# Fitting a minibinder to an aldehyde-activating protein

How does a small helical protein grip a surface that is part grease, part charge and part bare backbone? That is the problem at this site on an aldehyde-activating protein from Sphingomonadales. Covering its nonpolar side chains is favorable, but any polar group buried along the way needs a partner to replace the water it loses.

The target sequence: MAHGAGCLCGAVRISIDAEPMAARMCWCRLCQYLGGGTGTVNVCFPADKVETQGEVRWHESVADSGNRMRRGFCPQCGTPLFSLAESRPHLLFIRAGALDDPGLIGPQAVIWTSTAPDWAHIDPDLPHYPAQIPPVS

The starting minibinder, 80 residues long: SEREYRFVKNAVIMEIFQIADALGDYDIFSDAKEMLNHMSLEELEELLAELQSMSAKEGAREIKRLVAEFLRREAEAAKQ

The predicted pose of the binder on its target:
């Protein structure tokens, strides 16, 4: 199945030739800077199934988990588009709000709940993780 | 209940994703998706508990076994 995504101004278009693998909402402080009063809902796709047209600008940082992260956005309108952990180069996360159908998949878990402000609404029917989902041993 | 089912199923999904991530083998995750849709709440609760007690390698082996059995049953049912 093919899906689409893009930025507000239309300068960046994204083609996705896969179904979403998973979706999570993140309330880490970095995601809060992006969300404007919320965390971000991030939808995971195989990176090799995602094609991008237009200029995407990337910001590099270290996530609260310690992972080196790249976050892609449209330099023309500022729309947040991508998140990618350098430790997992086969996976690409697309912000749910950038999807042509933002209802394609809803979050299946909420991570970094420990840094969410007291006023945040966090769905009680989803699994919550106070930080990153613990790695398996 | 439907709320409990969604909660547990999503917890299983997260466990399988973490197993796939630990091994760098995301095929086990996509192979499992349809199987999970056919599992009862009780089966999902049992699977969650099992996966949480296993190493990533043990969990992956169990998931592959369950998926193979699921696919075998689905193939047999399609002949009917």
């Amino acid at each position: 199945m093919a899906h689409g995504a893009g930025c507000l101004c239309g300068a960046v278009r994204i083609s996705i030739d896969a179904e979403p693998m998973a979706a999570r909402m993140c309330w880490c402080r970095l995601c809060q800077y992006l969300g404007g009063g919320t965390g971000t809902v991030n939808v995971c796709f195989p990176a090799d199934k995602v094609e991008t047209q237009g200029e995407v600008r990337w910001h590099e940082s270290v996530a609260d988990s310690g992972n080196r992260m790249r976050r892609g956005f449209c330099p023309q309108c500022g729309t947040p588009l991508f998140s990618l952990a350098e430790s997992r180069p086969h996976l690409l996360f697309i912000r749910a709000g950038a999807l042509d159908d933002p209802g394609l998949i809803g979050p299946q878990a909420v991570i970094w709940t420990s840094t969410a402000p007291d006023w945040a609404h966090i769905d009680p029917d989803l699994p919550h993780y106070p930080a990153q989902i613990p790695p398996v041993s | 209940s439907e709320r409990e089912y969604r909660f547990v199923k999503n917890a299983v999904i997260m466990e399988i994703f973490q197993i796939a991530d630990a091994l760098g083998d995301y095929d086990i995750f996509s192979d499992a998706k349809e199987m999970l849709n056919h599992m009862s709440l009780e089966e999902l609760e049992e699977l969650l508990a099992e996966l949480q007690s296993m190493s990533a390698k043990e969990g992956a082996r169990e998931i592959k076994r369950l998926v193979a059995e699921f696919l075998r049953r689905e193939a047999e049912a399609a002949k009917q």

All the structures and binding effects here are computed predictions, and none has been measured.

The binder's first helix supplies most of the starting interface, from R3 to D21, with help from the second helix and from A56 in the fourth. Each mutant is made from, and compared with, the best design so far, which we call the parent sequence.

## R3→H and F17→E

If R3→H and F17→E go in together, what happens to predicted binding? It drops sharply. In the parent sequence, R3 forms a salt bridge with target D125, and F17 rests on target A22 and C44. The mutant has no reliable bound pose. Histidine is mostly uncharged and glutamate suits a nonpolar patch poorly, so either swap could be responsible.

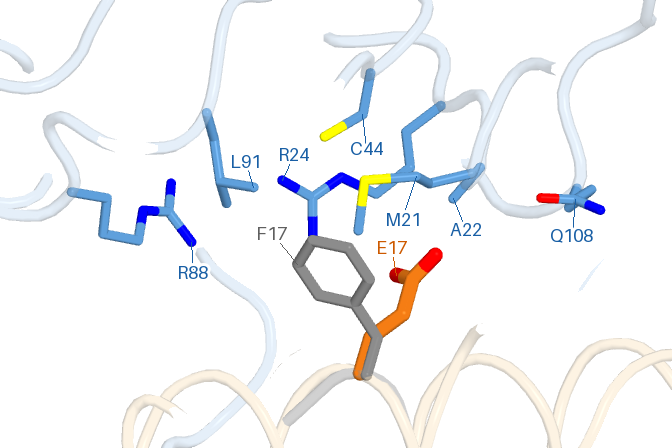
F17→E overlaid on the parent's pose near target A22, R24 and C44, with the old side chain gray, the new one orange and target residues blue. These views use one predicted model apiece and draw its polar contacts as dashes; the text follows the consensus of the predictions, so the two can differ.

## N10→V

Would N10→V make the binder worse or better in the prediction? Much worse. Binder N10, in the first helix, lies against target Q108 and P127, and with valine no convincing complex emerges. Valine lacks the polar amide, and its branched shape is awkward in a helix. Either might explain the loss.

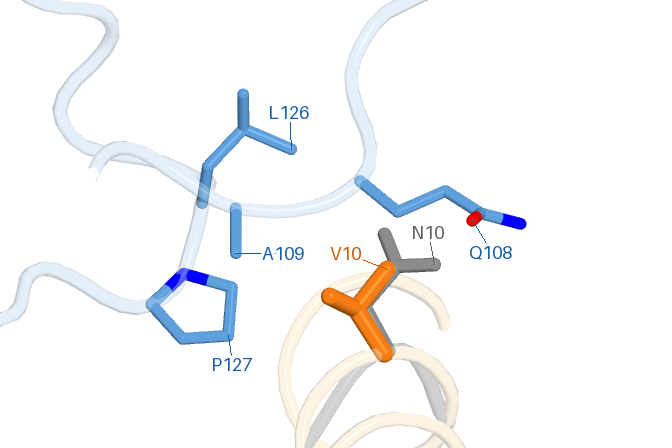
N10→V overlaid on the parent's pose, beside target Q108 and P127.

## F7→V and F17→L

Does pairing F7→V with F17→L weaken or strengthen the modelled association? It weakens it greatly. Binder F7 normally covers target D125, L126 and P127, while F17 covers target A22 and C44. Without these rings, the binder cannot be placed with confidence. Both replacements are hydrophobic, which suggests that size or shape matters at one position at least.

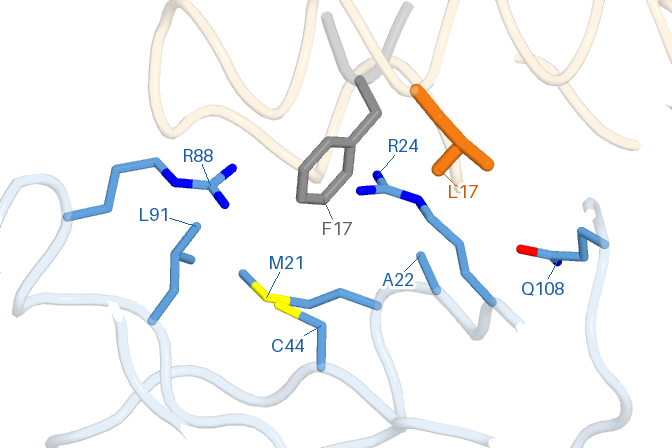
F17→L near target A22, R24 and C44.

## S55→Y

What is the expected affinity change for S55→Y? A large decrease. Binder S55 sits in the loop before the fourth helix and only grazes target S137, yet the mutant has no dependable pose. So faint a contact explains little, though the loop may lack room for a bulky ring.

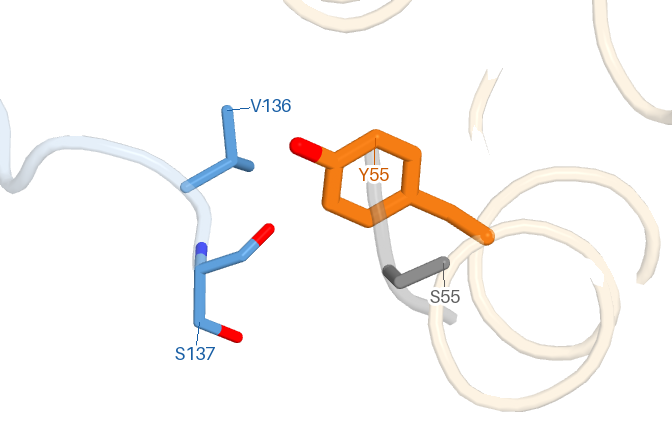
S55→Y overlaid on the parent's pose, next to target V136 and S137.

## N10→H and Y26→E

Introduce N10→H and Y26→E, and what happens to computed binding? It falls steeply. The parent sequence sets N10 against target Q108 and P127, and Y26, in the second helix, against target M21 and L91. No clear binding arrangement survives. A carboxylate beside methionine and leucine looks costly, but the histidine may contribute too.

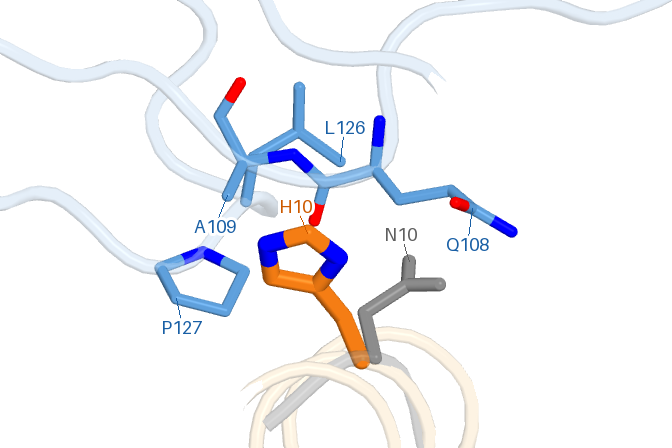
N10→H overlaid on the parent's pose, near target Q108 and P127.

## N10→D and F17→N

Would N10→D with F17→N be predicted to bind worse or better? Far worse, and the binder's placement becomes uncertain. Aspartate adds charge where a neutral amide meets target Q108 and P127, while asparagine removes the ring that covers target A22 and C44. Their effects cannot be separated here.

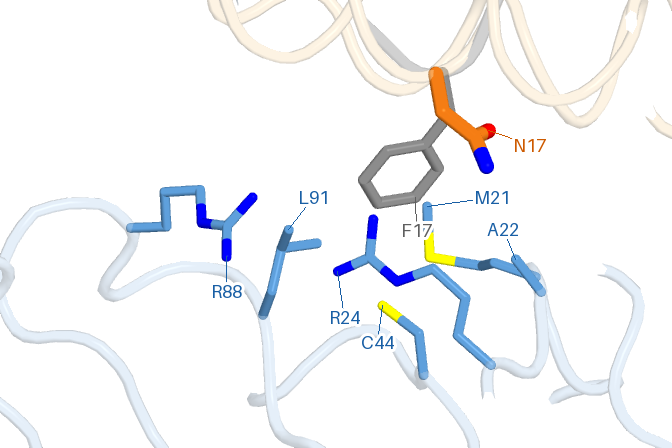
F17→N overlaid on the parent's pose, facing target A22, R24 and C44.

## Q18→Y and Y26→S

Do Q18→Y and Y26→S weaken or strengthen the predicted association? They weaken it severely. Binder Q18 hydrogen-bonds to the backbone of target I133 and P134 and touches target I133 and V136. The mutant yields no trustworthy pose. Tyrosine probably cannot copy the amide's bonding geometry, and serine offers target M21 and L91 little surface.

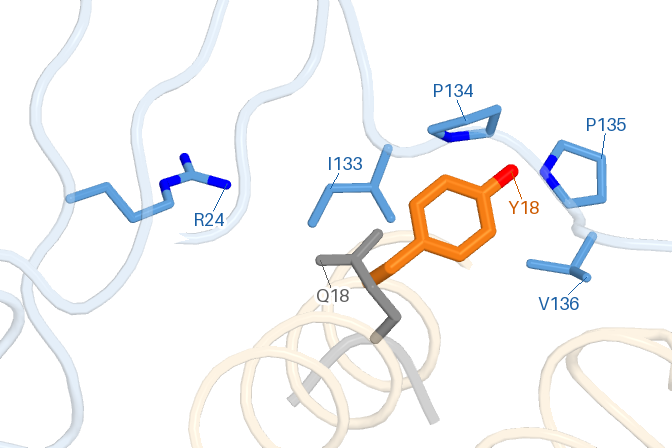
Q18→Y beside target I133, P134 and V136.

## A11→K

What affinity change should we expect from A11→K? None to speak of. Binder A11, in the first helix, just brushes target P127, and lysine makes fuller contact with it. Meanwhile, binder F7 loses touch with target D125, and binder A56 with target V136. The gain and losses may cancel, and the parent sequence keeps its alanine.

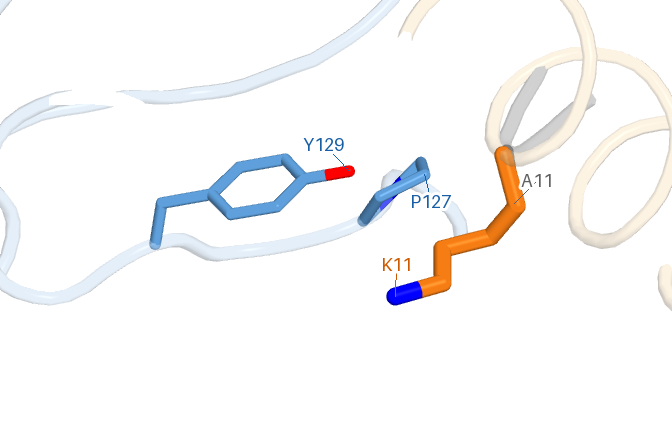
A11→K near target P127 and Y129.

## D21→E and Y26→K

With D21→E and Y26→K in place, what happens to modelled binding? It decreases dramatically. Binder D21 forms a salt bridge with target R88 in the parent sequence, whereas the mutant has no well-defined pose. Glutamate keeps the charge but may misplace it. Lysine puts a positive charge where a ring meets target M21 and L91, so both swaps are suspects.

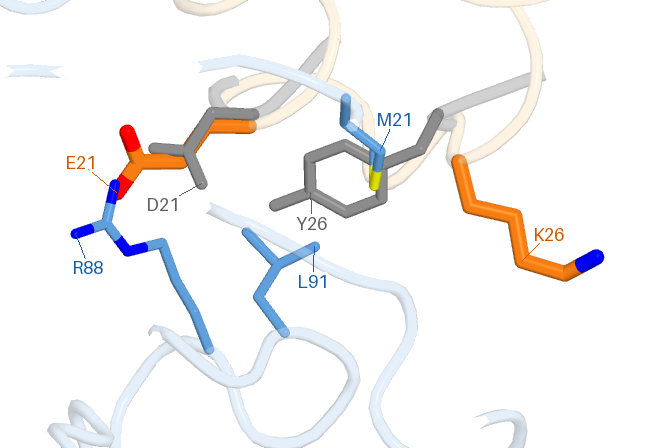
Y26→K and D21→E overlaid on the parent's pose, with target M21, R88 and L91.

## D21→N and A22→Q

Would D21→N and A22→Q make for a worse or a better predicted binder? Worse. Binder N21 still touches target R88, but the salt bridge is gone. Binder A22 hardly reaches target V136, while glutamine there contacts target P135 and V136 and hydrogen-bonds to the latter's backbone. One reading is that these additions do not repay the lost charge pair.

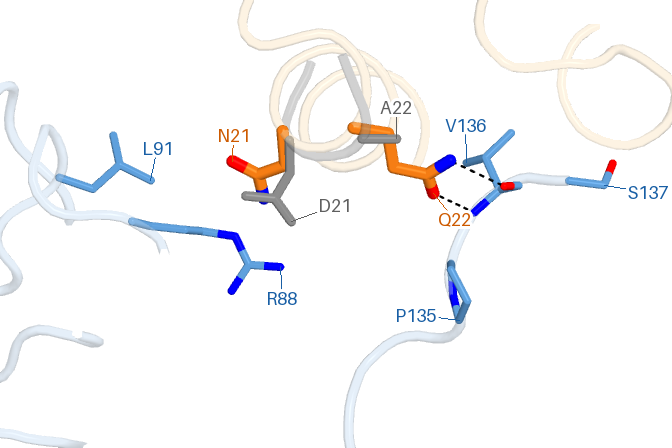
A22→Q and D21→N, with target R88, P135 and V136.

## A56→N

Does A56→N weaken or strengthen the computed association? It weakens it a great deal. Binder A56 nestles against target V136, and its backbone hydrogen-bonds to the backbone of target S137. Asparagine keeps no consistent contact with the target. A small side chain probably lets the chains approach closely enough to bond.

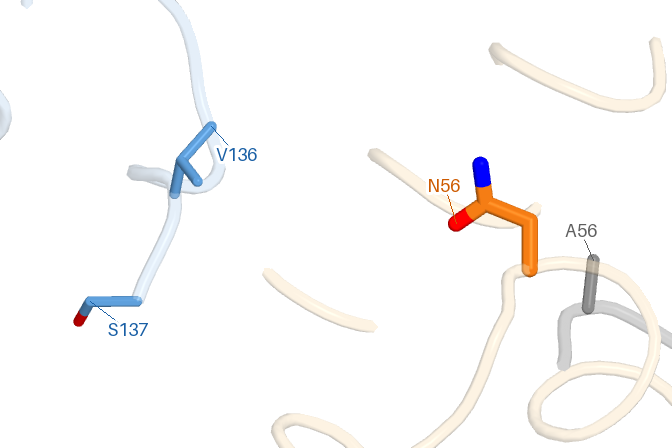
A56→N beside target V136 and S137.

## R3→K and K33→M

What is the expected affinity change for R3→K plus K33→M? An increase. Binder K3 preserves the contact and salt bridge that arginine makes with target D125. In the second helix, K33 hydrogen-bonds to the backbone of target P20, while methionine has no lasting target contact. The contacts do not explain the gain, and neither swap can claim it alone. Both enter the parent sequence.

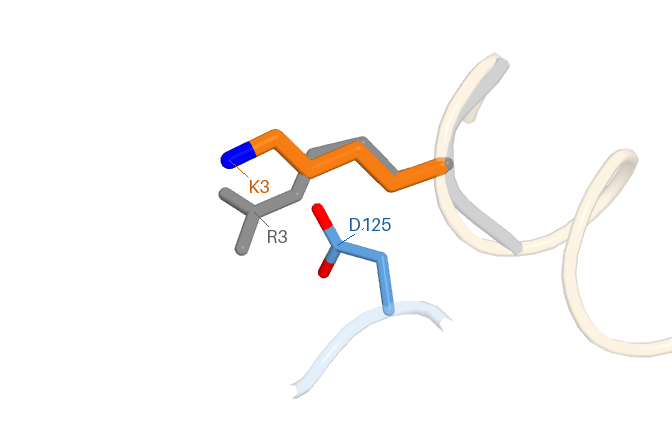
R3→K beside target D125.

## F17→W

If the new parent sequence takes F17→W, what happens to predicted binding? It decreases. Tryptophan retains phenylalanine's contacts with target A22 and C44 and extends to target R24 and L91, while binder M14 picks up contact with target Y129. The added contacts do not account for the decline, though the larger ring may fit less comfortably.

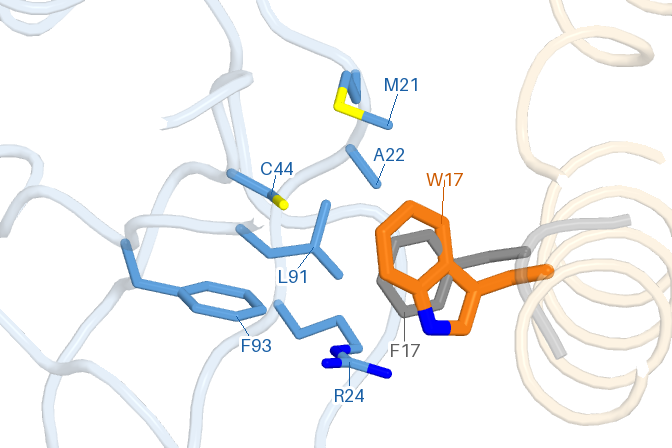
F17→W among target A22, R24, C44 and L91.

## Y26→W

Would Y26→W make modelled binding worse or better? Better. Like tyrosine, tryptophan lies against target M21 and L91, but it also reaches target H90 and hydrogen-bonds to it. A broader ring with an NH donor seems to suit this greasy patch with a polar edge, even though binder M14 loses a contact with target Q108. W26 joins the parent sequence.

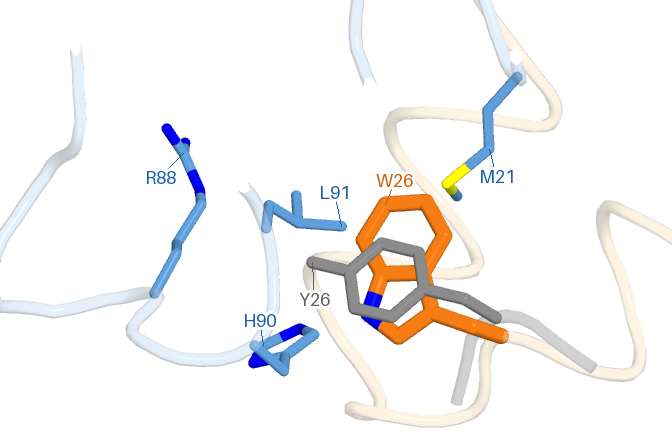
Y26→W with target M21, H90 and L91.

## F17→W and A22→L

Do F17→W and A22→L weaken or strengthen the predicted association? They weaken it drastically. Binder W17 spreads beyond target A22 and C44 to R24, L91 and F93. Binder L22 presses against target V136, which alanine only skims. Enlarging both side chains may crowd the first helix, although leucine's own effect is untested.

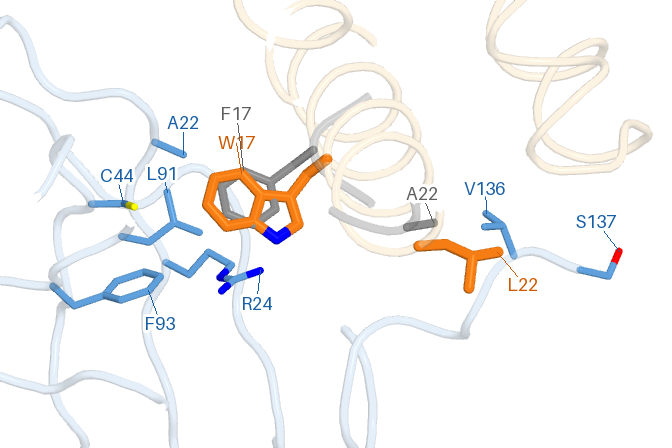
F17→W and A22→L, with target residues including C44, F93 and V136.

## Q18→N and E50→K

What change in affinity is expected from Q18→N with E50→K? A decrease. Binder N18 still touches target I133 and bonds to the backbone of target P134, but loses glutamine's hydrogen bond to the I133 backbone. Binder position 50, in the third helix, has no persistent target contact either way. The shorter amide is the likelier cause, though the charge reversal could matter.

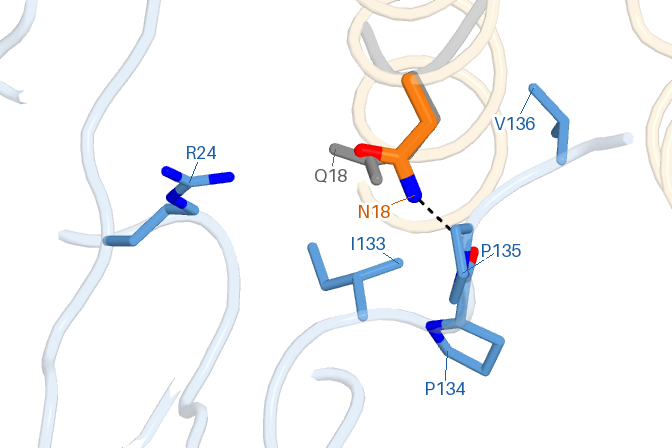
Q18→N beside target I133 and P134.

## F17→Y

Make the swap F17→Y, and what happens to computed binding? It plunges. The binder's ring stays against target A22 but trades contact with target C44 for R24. The only chemical addition is a hydroxyl, which may be hard to accommodate and so push the ring out of position.

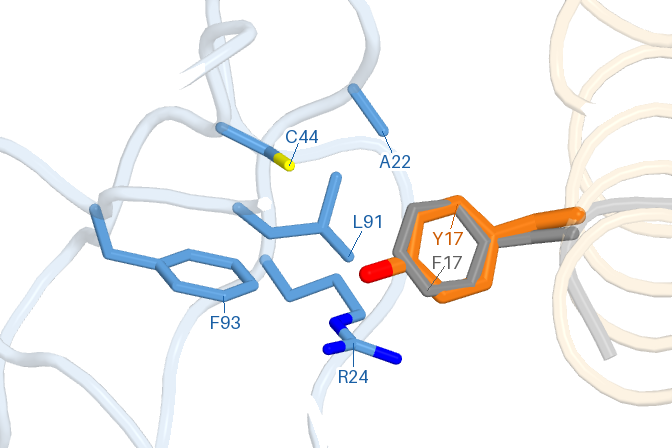
F17→Y near target A22, R24 and C44.

## F17→W and Q18→N

Would F17→W combined with Q18→N be expected to bind worse or better? Worse. Binder W17 adds target R24, L91 and F93 to phenylalanine's contacts, while binder N18 keeps the backbone bond to target P134 and gives up the one to I133. Binder W26 also loses touch with target M21. Shortening the neighbor apparently does not rescue the larger ring.

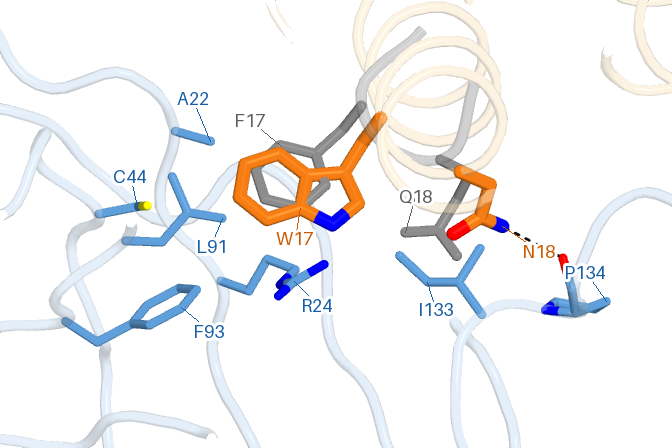
F17→W and Q18→N, with target residues including C44, F93, I133 and P134.

## Q18→L

Does Q18→L weaken or strengthen the modelled association? It weakens it sharply. Leucine keeps the binder's contact with target I133 and adds target V136, but its side chain cannot hydrogen-bond to the backbone of I133 or P134. Nonpolar contact seems a poor substitute when it leaves those backbone groups without a partner.

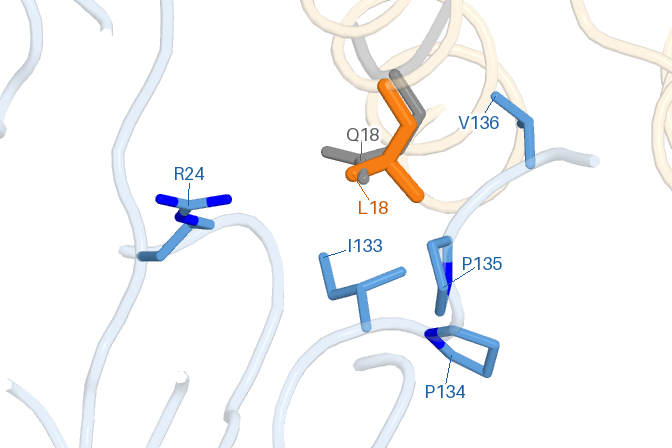
Q18→L beside target I133, P134 and V136.

## The resulting design

The best design carries R3→K, Y26→W and K33→M. It has a confidently modelled interface and is predicted to bind far better than the starting minibinder.

Its sequence: SEKEYRFVKNAVIMEIFQIADALGDWDIFSDAMEMLNHMSLEELEELLAELQSMSAKEGAREIKRLVAEFLRREAEAAKQ

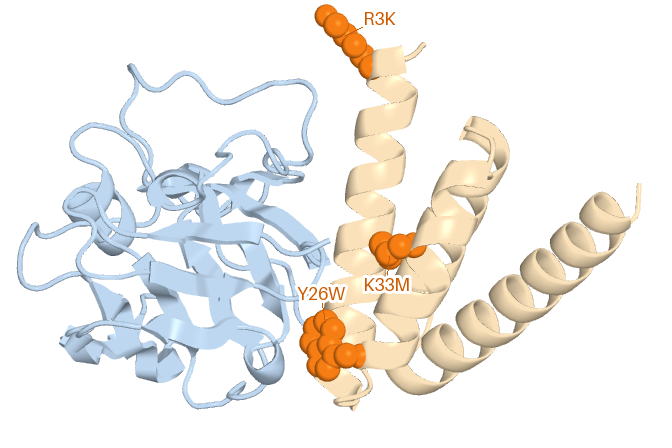
The whole final complex, with the target pale blue, the binder pale orange and the side chains that differ from the start as orange spheres.

## What this target wants from a binder

The predictions favor aromatic rings matched to their patches. Binder position 17 does best with phenylalanine against target A22 and C44, where tryptophan and tyrosine both fall short. Position 26 prefers tryptophan, which covers target M21 and L91 and bonds to H90. Binder F7, M14, I19 and F29 supply further nonpolar contact, although none is tested alone.

Among polar residues, the predictions favor the binder's glutamine at 18, which reaches the backbone of target I133 and P134, and asparagine over valine at 10. The best design also pairs binder K3 with target D125 and binder D21 with target R88, though the evidence for these comes only from combined swaps. Near target V136 and S137, the binder's small S55 and A56 fare much better than the larger replacements tried.

The changes to avoid, on these predictions, are extra bulk or polarity at binder position 17, loss of the amide at 18, enlargement at 55 or 56, and probably loss of the ring at 26. Several mutants touch more of the target and still fare worse, so a side chain's fit and its polar partners appear to be better guides than how much it touches.